Q: The target is a DUF2505 domain-containing protein from Nigerium, possibly a single domain of it, and the binder is a 74-residue minibinder.

Target sequence: MKLTARHHFKASPDRVLAMLTDPAFLAHACERLGAHSHEVTVDGEASGSPTTSTRAVVEAPSEVSRFIGKTLTVVQTVAWGPRTASGGRDGRLDIAVPGLPVTLTGAAALSGTDAETSIDYDGELTVNVPFVGRQIEEQAAPEITGVLNSQQAIGEEWLATH

Starting binder: MKKYFEKFSDIDVTPEDVREMMKTIKKFYEKNNGANPAELLLFFIPVLTLAAANGMSEELYQEVFDFYKELRKQ

A model of the two together, with the target as the first chain:
């Protein structure tokens, strides 16, 4: 299922990328979104081609945990390319839940001016469950978009205070 | 698909286990005032994955999904 989102920030592309590759911001976003615990890794400098990896741990309800273990882990990886000629960035987004048949894979395009940045997300949500996989994708798409929009709001607050 | 089910291929569940899991998720969601619909989905996907790994009927898959949809409305 195709999924798109567009985010806006009142900051330069360089400030927005610095935030999106800042381990402190990524950890803060996990906490604000309700993760029980998290692990954040950033490889490379923001001036180059950084890659971020965020593991957010969510506790499972007791009866569910009897069969699948105590926790589920959501893994988000973003691989940013070098600065483009226009001053933006192209990124590759991967979200998965290890052991479950759900993935979101796609692109992020960061562009803007010294005063304003837009990020365009374009992805493919796949839920490989028999009979109802498409129906789950249709229900999940607005929820995933809602989480992405919450990350934008958290990012706007972060930039206003940092 | 086969790669995604390897983790659960050795876990035996019955239709009654699936329904019990759904009841537990409902209680959890109600205690948290339905404040996190994305988390609700995150817990239903494992239930559907276990049903798939155990070769359960199309009717049970639809029952689980319909239960999710009704819970979302509350």
């Amino acid at each position: 299922m195709k999924l798109t989102a567009r985010h806006h920030f009142k900051a330069s592309p360089d400030r927005v990328l610095a935030m999106l590759t800042d381990p402190a911001f990524l950890a803060h976003a996990c906490e604000r979104l309700g993760a029980h615990s998290h692990e954040v890794t950033v490889d490379g400098e923001a001036s180059g081609s950084p890659t971020t990896s965020t593991r957010a741990v969510v506790e499972a309800p007791s009866e569910v945990s009897r069969f699948i273990g105590k926790t589920l882990t959501v893994v988000q990886t973003v691989a940013w390319g070098p600065r483009t000629a226009s001053g933006g960035r192209d990124g590759r987004l991967d979200i998965a839940v290890p052991g479950l048949p759900v993935t979101l894979t796609g692109a992020a395009a960061l562009s803007g001016t010294d005063a304003e940045t837009s990020i365009d997300y374009d992805g493919e949500l796949t839920v490989n469950v028999p009979f109802v996989g498409r129906q789950i994708e249709e229900q999940a798409a607005p929820e995933i978009t809602g989480v992405l929009n919450s990350q934008q709001a958290i990012g706007e607050e972060w930039l206003a205070t940092h | 698909m086969k790669k995604y089910f390897e983790k659960f291929s050795d876990i035996d569940v019955t239709p009654e286990d699936v329904r019990e899991m759904m009841k537990t998720i409902k209680k959890f969601y109600e205690k948290n005032n339905g404040a996190n619909p994305a988390e609700l989905l995150l817990f239903f996907i494992p239930v559907l994955t276990l049903a798939a790994a155990n070769g359960m009927s199309e009717e049970l898959y639809q029952e689980v999904f319909d239960f999710y949809k009704e819970l979302r409305k509350q």

What is the site like?

A: It is largely hydrophobic. Target V64, F67, I68, L72 and L100 meet the binder's first three helices. The target's V129 to V132 loop and the adjoining helix, carrying I136, Q139 and E143, meet binder helices 3 and 4. Each effect rests on how a modelled interface is rated, so structures and outcomes alike are computed, not measured. Every mutant is compared with the template, the best design so far.

Q: What does K7Q do?

A: Predicted affinity is essentially unchanged, so the template stays. In binder helix 1, K7 lies against target G99, while glutamine finds no lasting partner. That contact appears dispensable.

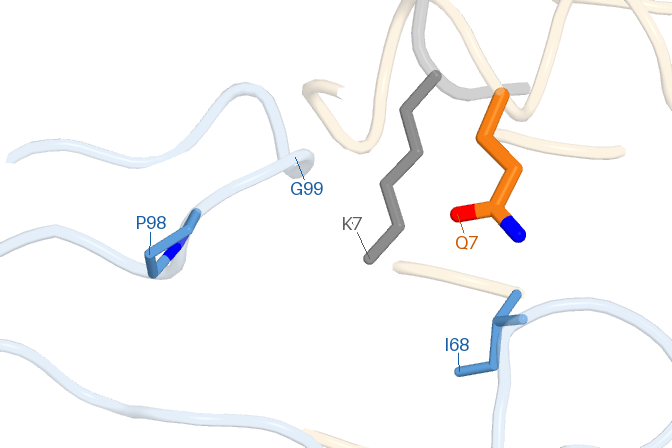
K7Q near target I68, P98 and G99, with the old side chain gray, the new one orange and target residues blue. These views use one predicted model apiece and draw its polar contacts as dashes; a bond that most other predictions lack is treated as absent in the text.

Q: And Y61F, in helix 4?

A: It is predicted to boost binding greatly and becomes the template. Tyrosine rests against target V129, P130, F131 and V132, and phenylalanine keeps all but V129 here. With no contact gained, the likely benefit is shedding a hydroxyl that is costly to bury against a nonpolar loop.

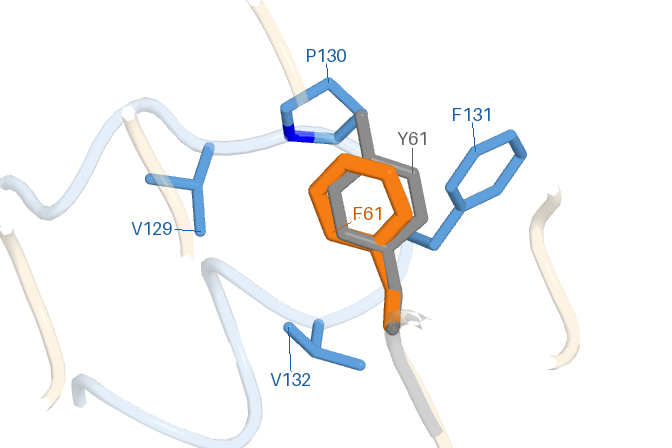
Y61F beside target V129, P130, F131 and V132.

Q: How does I45F fare?

A: The calculation disfavors it. In binder helix 3, I45 touches target L100, whereas the ring reaches V102 and I136 instead. Binder L48 and F65 both lose target V132, suggesting that the extra bulk disturbs the neighboring fit.

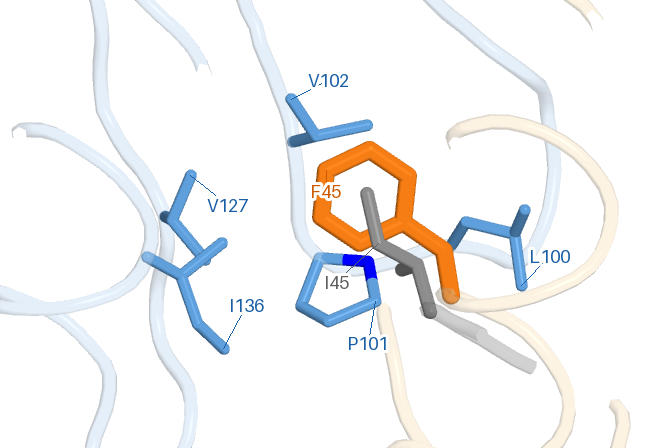
I45F among target L100, P101, V102 and I136.

Q: What about Y68R+R72A?

A: The pair is predicted to impair binding. In helix 4, Y68 lies against target I136 and Q139, while R72 hydrogen-bonds to Q139 and forms a salt bridge with E143. The new R68 takes over both polar interactions, but A72 has no stable partner and the tyrosine's contact with I136 is gone. This mutant alone cannot apportion the blame.

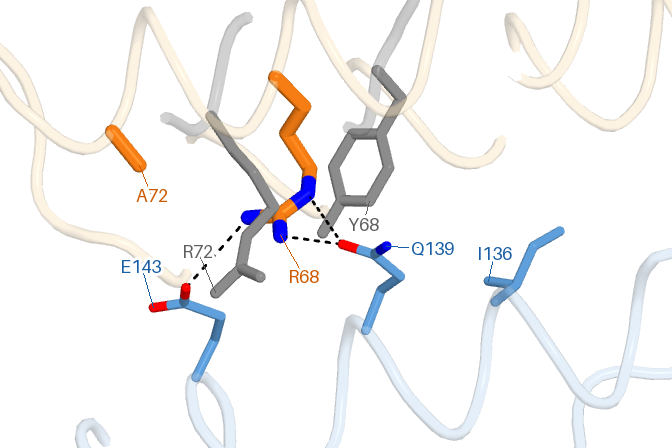
Y68R+R72A with target I136, Q139 and E143.

Q: What happens with L48I?

A: Predicted affinity falls. From helix 3, leucine spans target V129, V132 and I136, but isoleucine retains only I136. Binder A52 and E58 also lose the target loop. The two side chains are equally large, so branching close to the backbone probably gives the poorer shape.

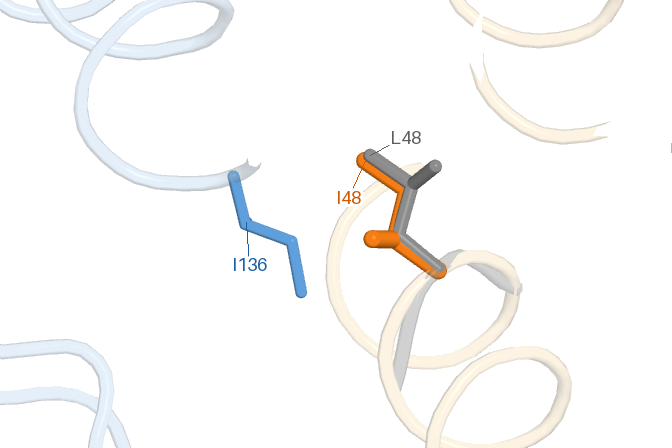
L48I near target I136, with the old binder laid onto the new pose.

Q: And M21V, in helix 2?

A: The calculation is indifferent, and the template stays. Methionine touches target E63, V64 and F67, and valine keeps the last two. Binder T24 picks up target V64 while binder I11 and V13 lose F67, so gains and losses may cancel.

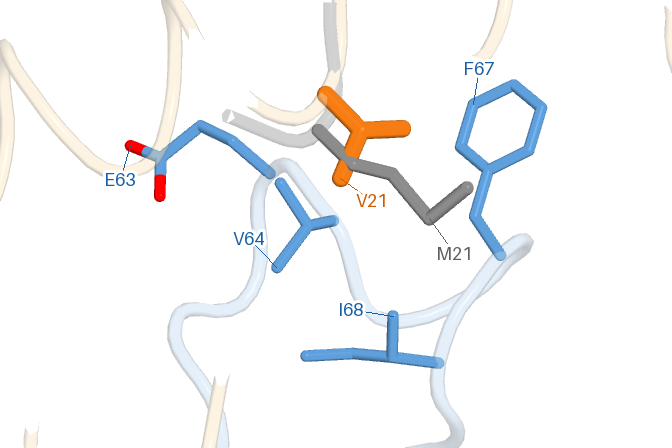
M21V beside target E63, V64, F67 and I68.

Q: What does Y68H do?

A: It is predicted to diminish binding sharply. Histidine stays against target Q139 and hydrogen-bonds to it, but gives up the tyrosine's contact with I136. Binder Y4 and I45 also lose target L100. A smaller, more polar ring seems a poor substitute for tyrosine's broad face.

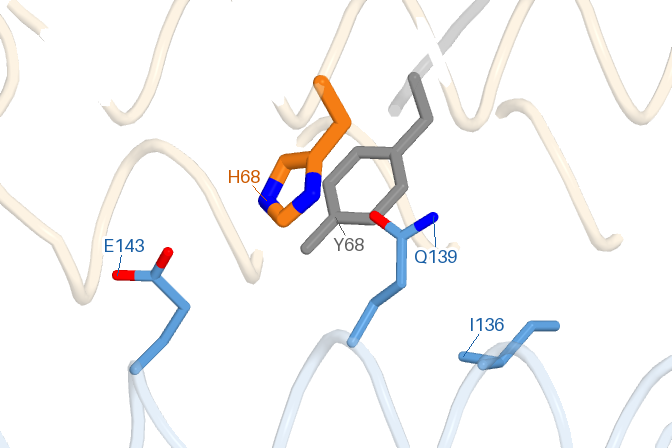
Y68H with target I136, Q139 and E143.

Q: What about D17A+E39V?

A: Predicted binding holds level, and neither mutation is kept. In helix 2, D17 leans on target F67, which alanine only grazes. In helix 3, E39 touches target V58, while valine makes no persistent contact. Neither acid appears essential, though opposing effects could be hidden.

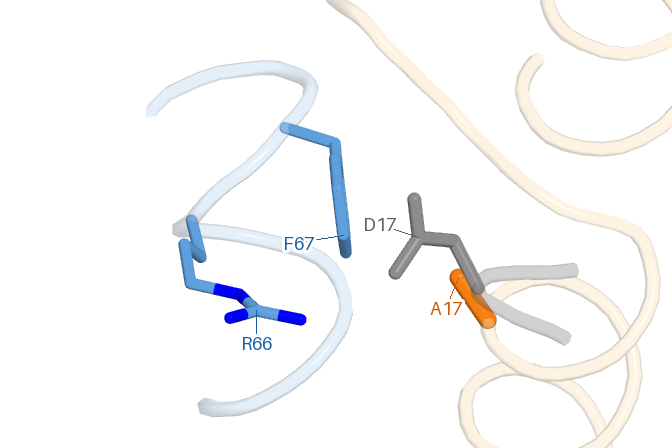
D17A near target R66 and F67.

Q: How does F65E fare?

A: It is strongly disfavored by the calculation. In helix 4, F65 covers target V132, Q135, I136 and Q139. The mutant cannot be placed reliably, so its contacts are unknown. Presumably a charged carboxylate cannot replace a ring over that partly hydrophobic surface.

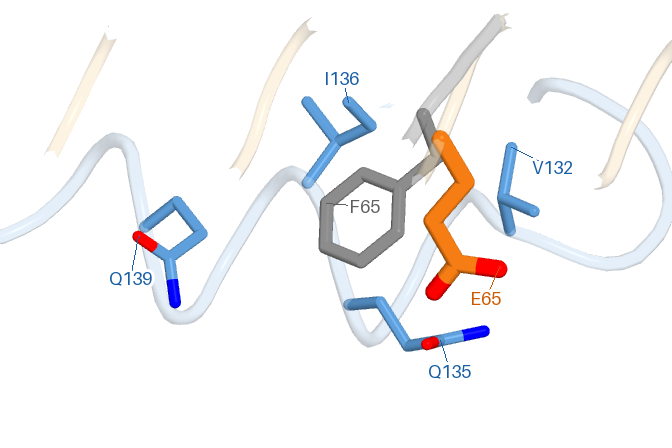
F65E laid onto the earlier design's pose, with target V132, Q135, I136 and Q139.

Q: And Y68R by itself?

A: Predicted affinity drops. Arginine again hydrogen-bonds to target Q139 and pairs with E143, and again the I136 contact disappears. R72A is therefore not needed to explain the earlier decline. As with histidine, new polar bonds apparently fail to repay the loss of tyrosine's packing.

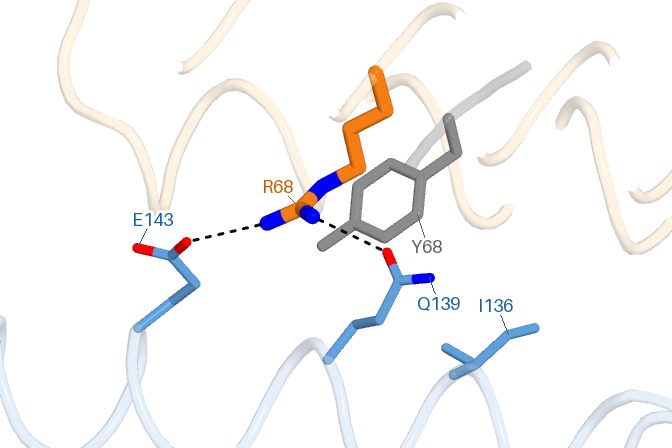
Y68R with target I136, Q139 and E143.

Q: What happens with M21A+K69L?

A: The pair is predicted to improve binding and becomes the template. Of methionine's partners, A21 keeps only target F67, while L69 in helix 4 touches target Q139 just as lysine does. Binder T24 gains target V64, and binder L41 gains target I136. The helices may settle more snugly, but neither mutation can be credited alone.

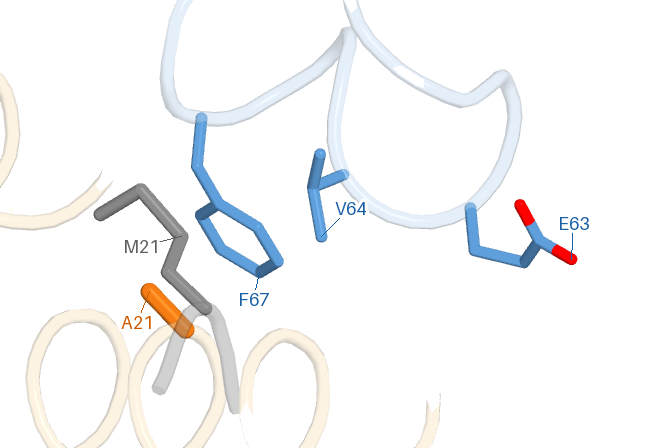
M21A beside target E63, V64 and F67.

Q: What does F43V do?

A: It is about neutral in the calculation and is not carried forward. In helix 3, F43 touches target P61 and I68, while valine keeps only I68. A large ring seems optional here.

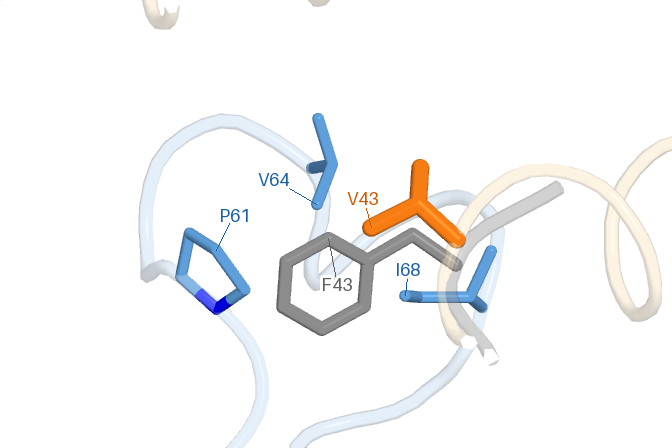
F43V near target P61, V64 and I68.

Q: And F61Y?

A: Predicted affinity falls steeply. In this template, either ring meets target V129, P130, F131 and V132, although binder L41 loses target I136 in the mutant. The contacts explain little, but the reversal supports the inference that the hydroxyl is unwelcome beside this loop.

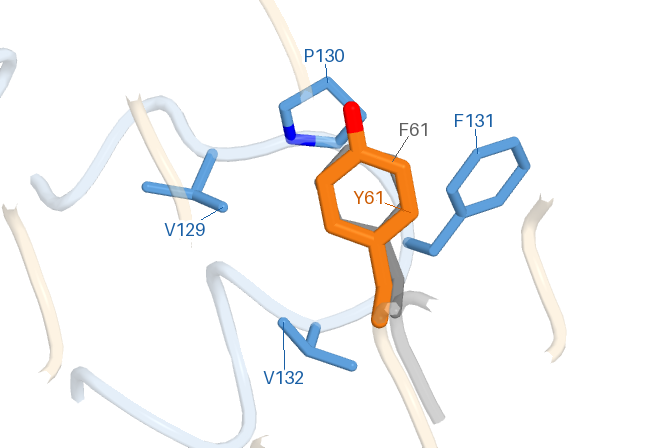
F61Y beside target V129, P130, F131 and V132.

Q: What about Q62L+R72E?

A: Together they are predicted to impair binding severely. In helix 4, Q62 only brushes target V132 and Q135, while R72 forms a salt bridge with E143. No trustworthy arrangement emerges for the mutant. Repulsion between binder E72 and target E143 is plausible, but Q62L may contribute.

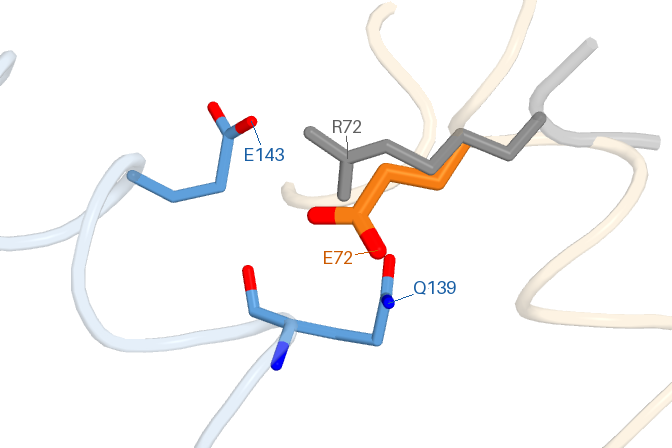
R72E laid onto the earlier design's pose, with target Q139 and E143.

Q: How does P46A fare?

A: The calculation favors it, and it becomes the template. Proline touches target I68, L72 and L100, and alanine keeps I68 and L100. Binder M1 gains target N128, and binder E39 gains target V58. Alanine restores a backbone hydrogen-bond donor within helix 3, so a more regular helix may be the benefit.

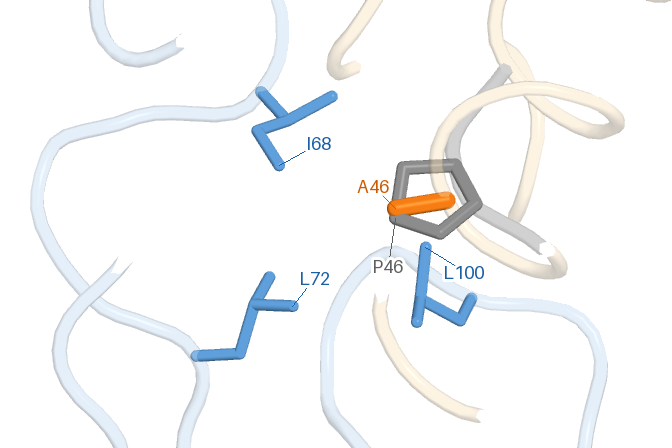
P46A among target I68, L72 and L100.

Q: And L48D+F65Y?

A: This pair is predicted to diminish binding greatly, and the template stays. Binder L48 and F65 share target V132 and I136, with L48 also reaching V129 and F65 reaching Q135 and Q139. The mutant's placement is too uncertain to read. Adding a charge and a hydroxyl to this nonpolar cluster is probably costly, though their effects cannot be separated.

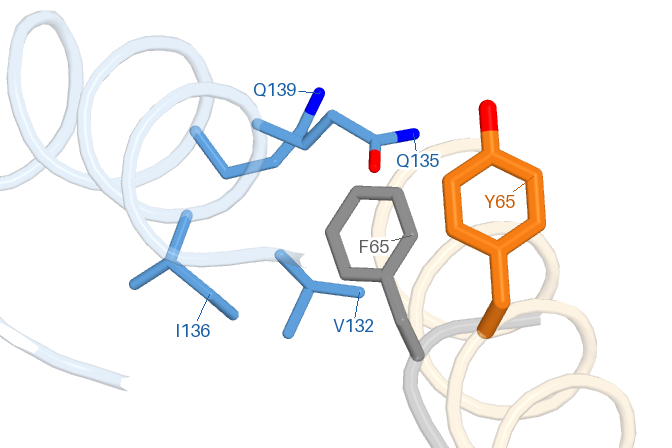
F65Y laid onto the earlier design's pose, with target V132, Q135, I136 and Q139.

Q: Which design comes out best?

A: The one carrying M21A+P46A+Y61F+K69L. Its predicted binding is far better than the starting binder's, and its interface is modelled with confidence.

Final binder: MKKYFEKFSDIDVTPEDVREAMKTIKKFYEKNNGANPAELLLFFIAVLTLAAANGMSEELFQEVFDFYLELRKQ

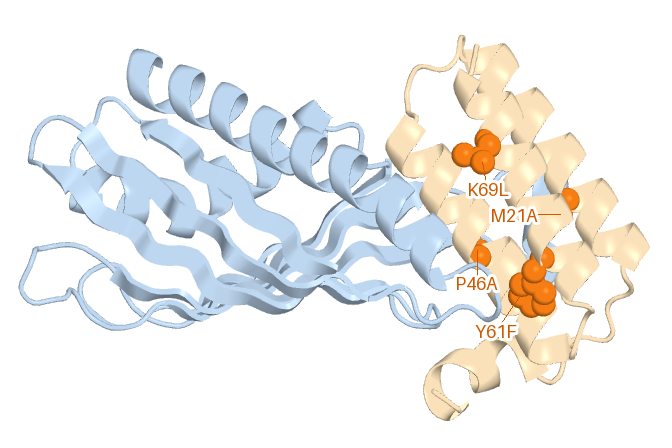
The whole final complex, with the target pale blue, the binder pale orange and side chains that differ from the start as orange spheres.

Q: What does this target want from a binder?

A: The predictions favor well-fitted hydrophobic side chains against the target's V129 to V132 loop and I136. On the binder, that means phenylalanine without a hydroxyl at 61, phenylalanine at 65, leucine at 48 and isoleucine at 45. Alanine is preferred to proline at 46, facing target I68 and L100. Beside target Q139, tyrosine at binder 68 beats arginine and histidine, and arginine at 72 complements target E143, although its contribution is not isolated. A21 and L69 are favored as a pair, while binder 7, 17, 39 and 43 tolerate the replacements tried.

The predictions argue against extra bulk at binder 45, branching near the backbone at 48, tyrosine at 61, an acid at 65 and trading Y68 for polar bonds. Acids at 48 and 72 also look risky, though each appears only alongside another mutation.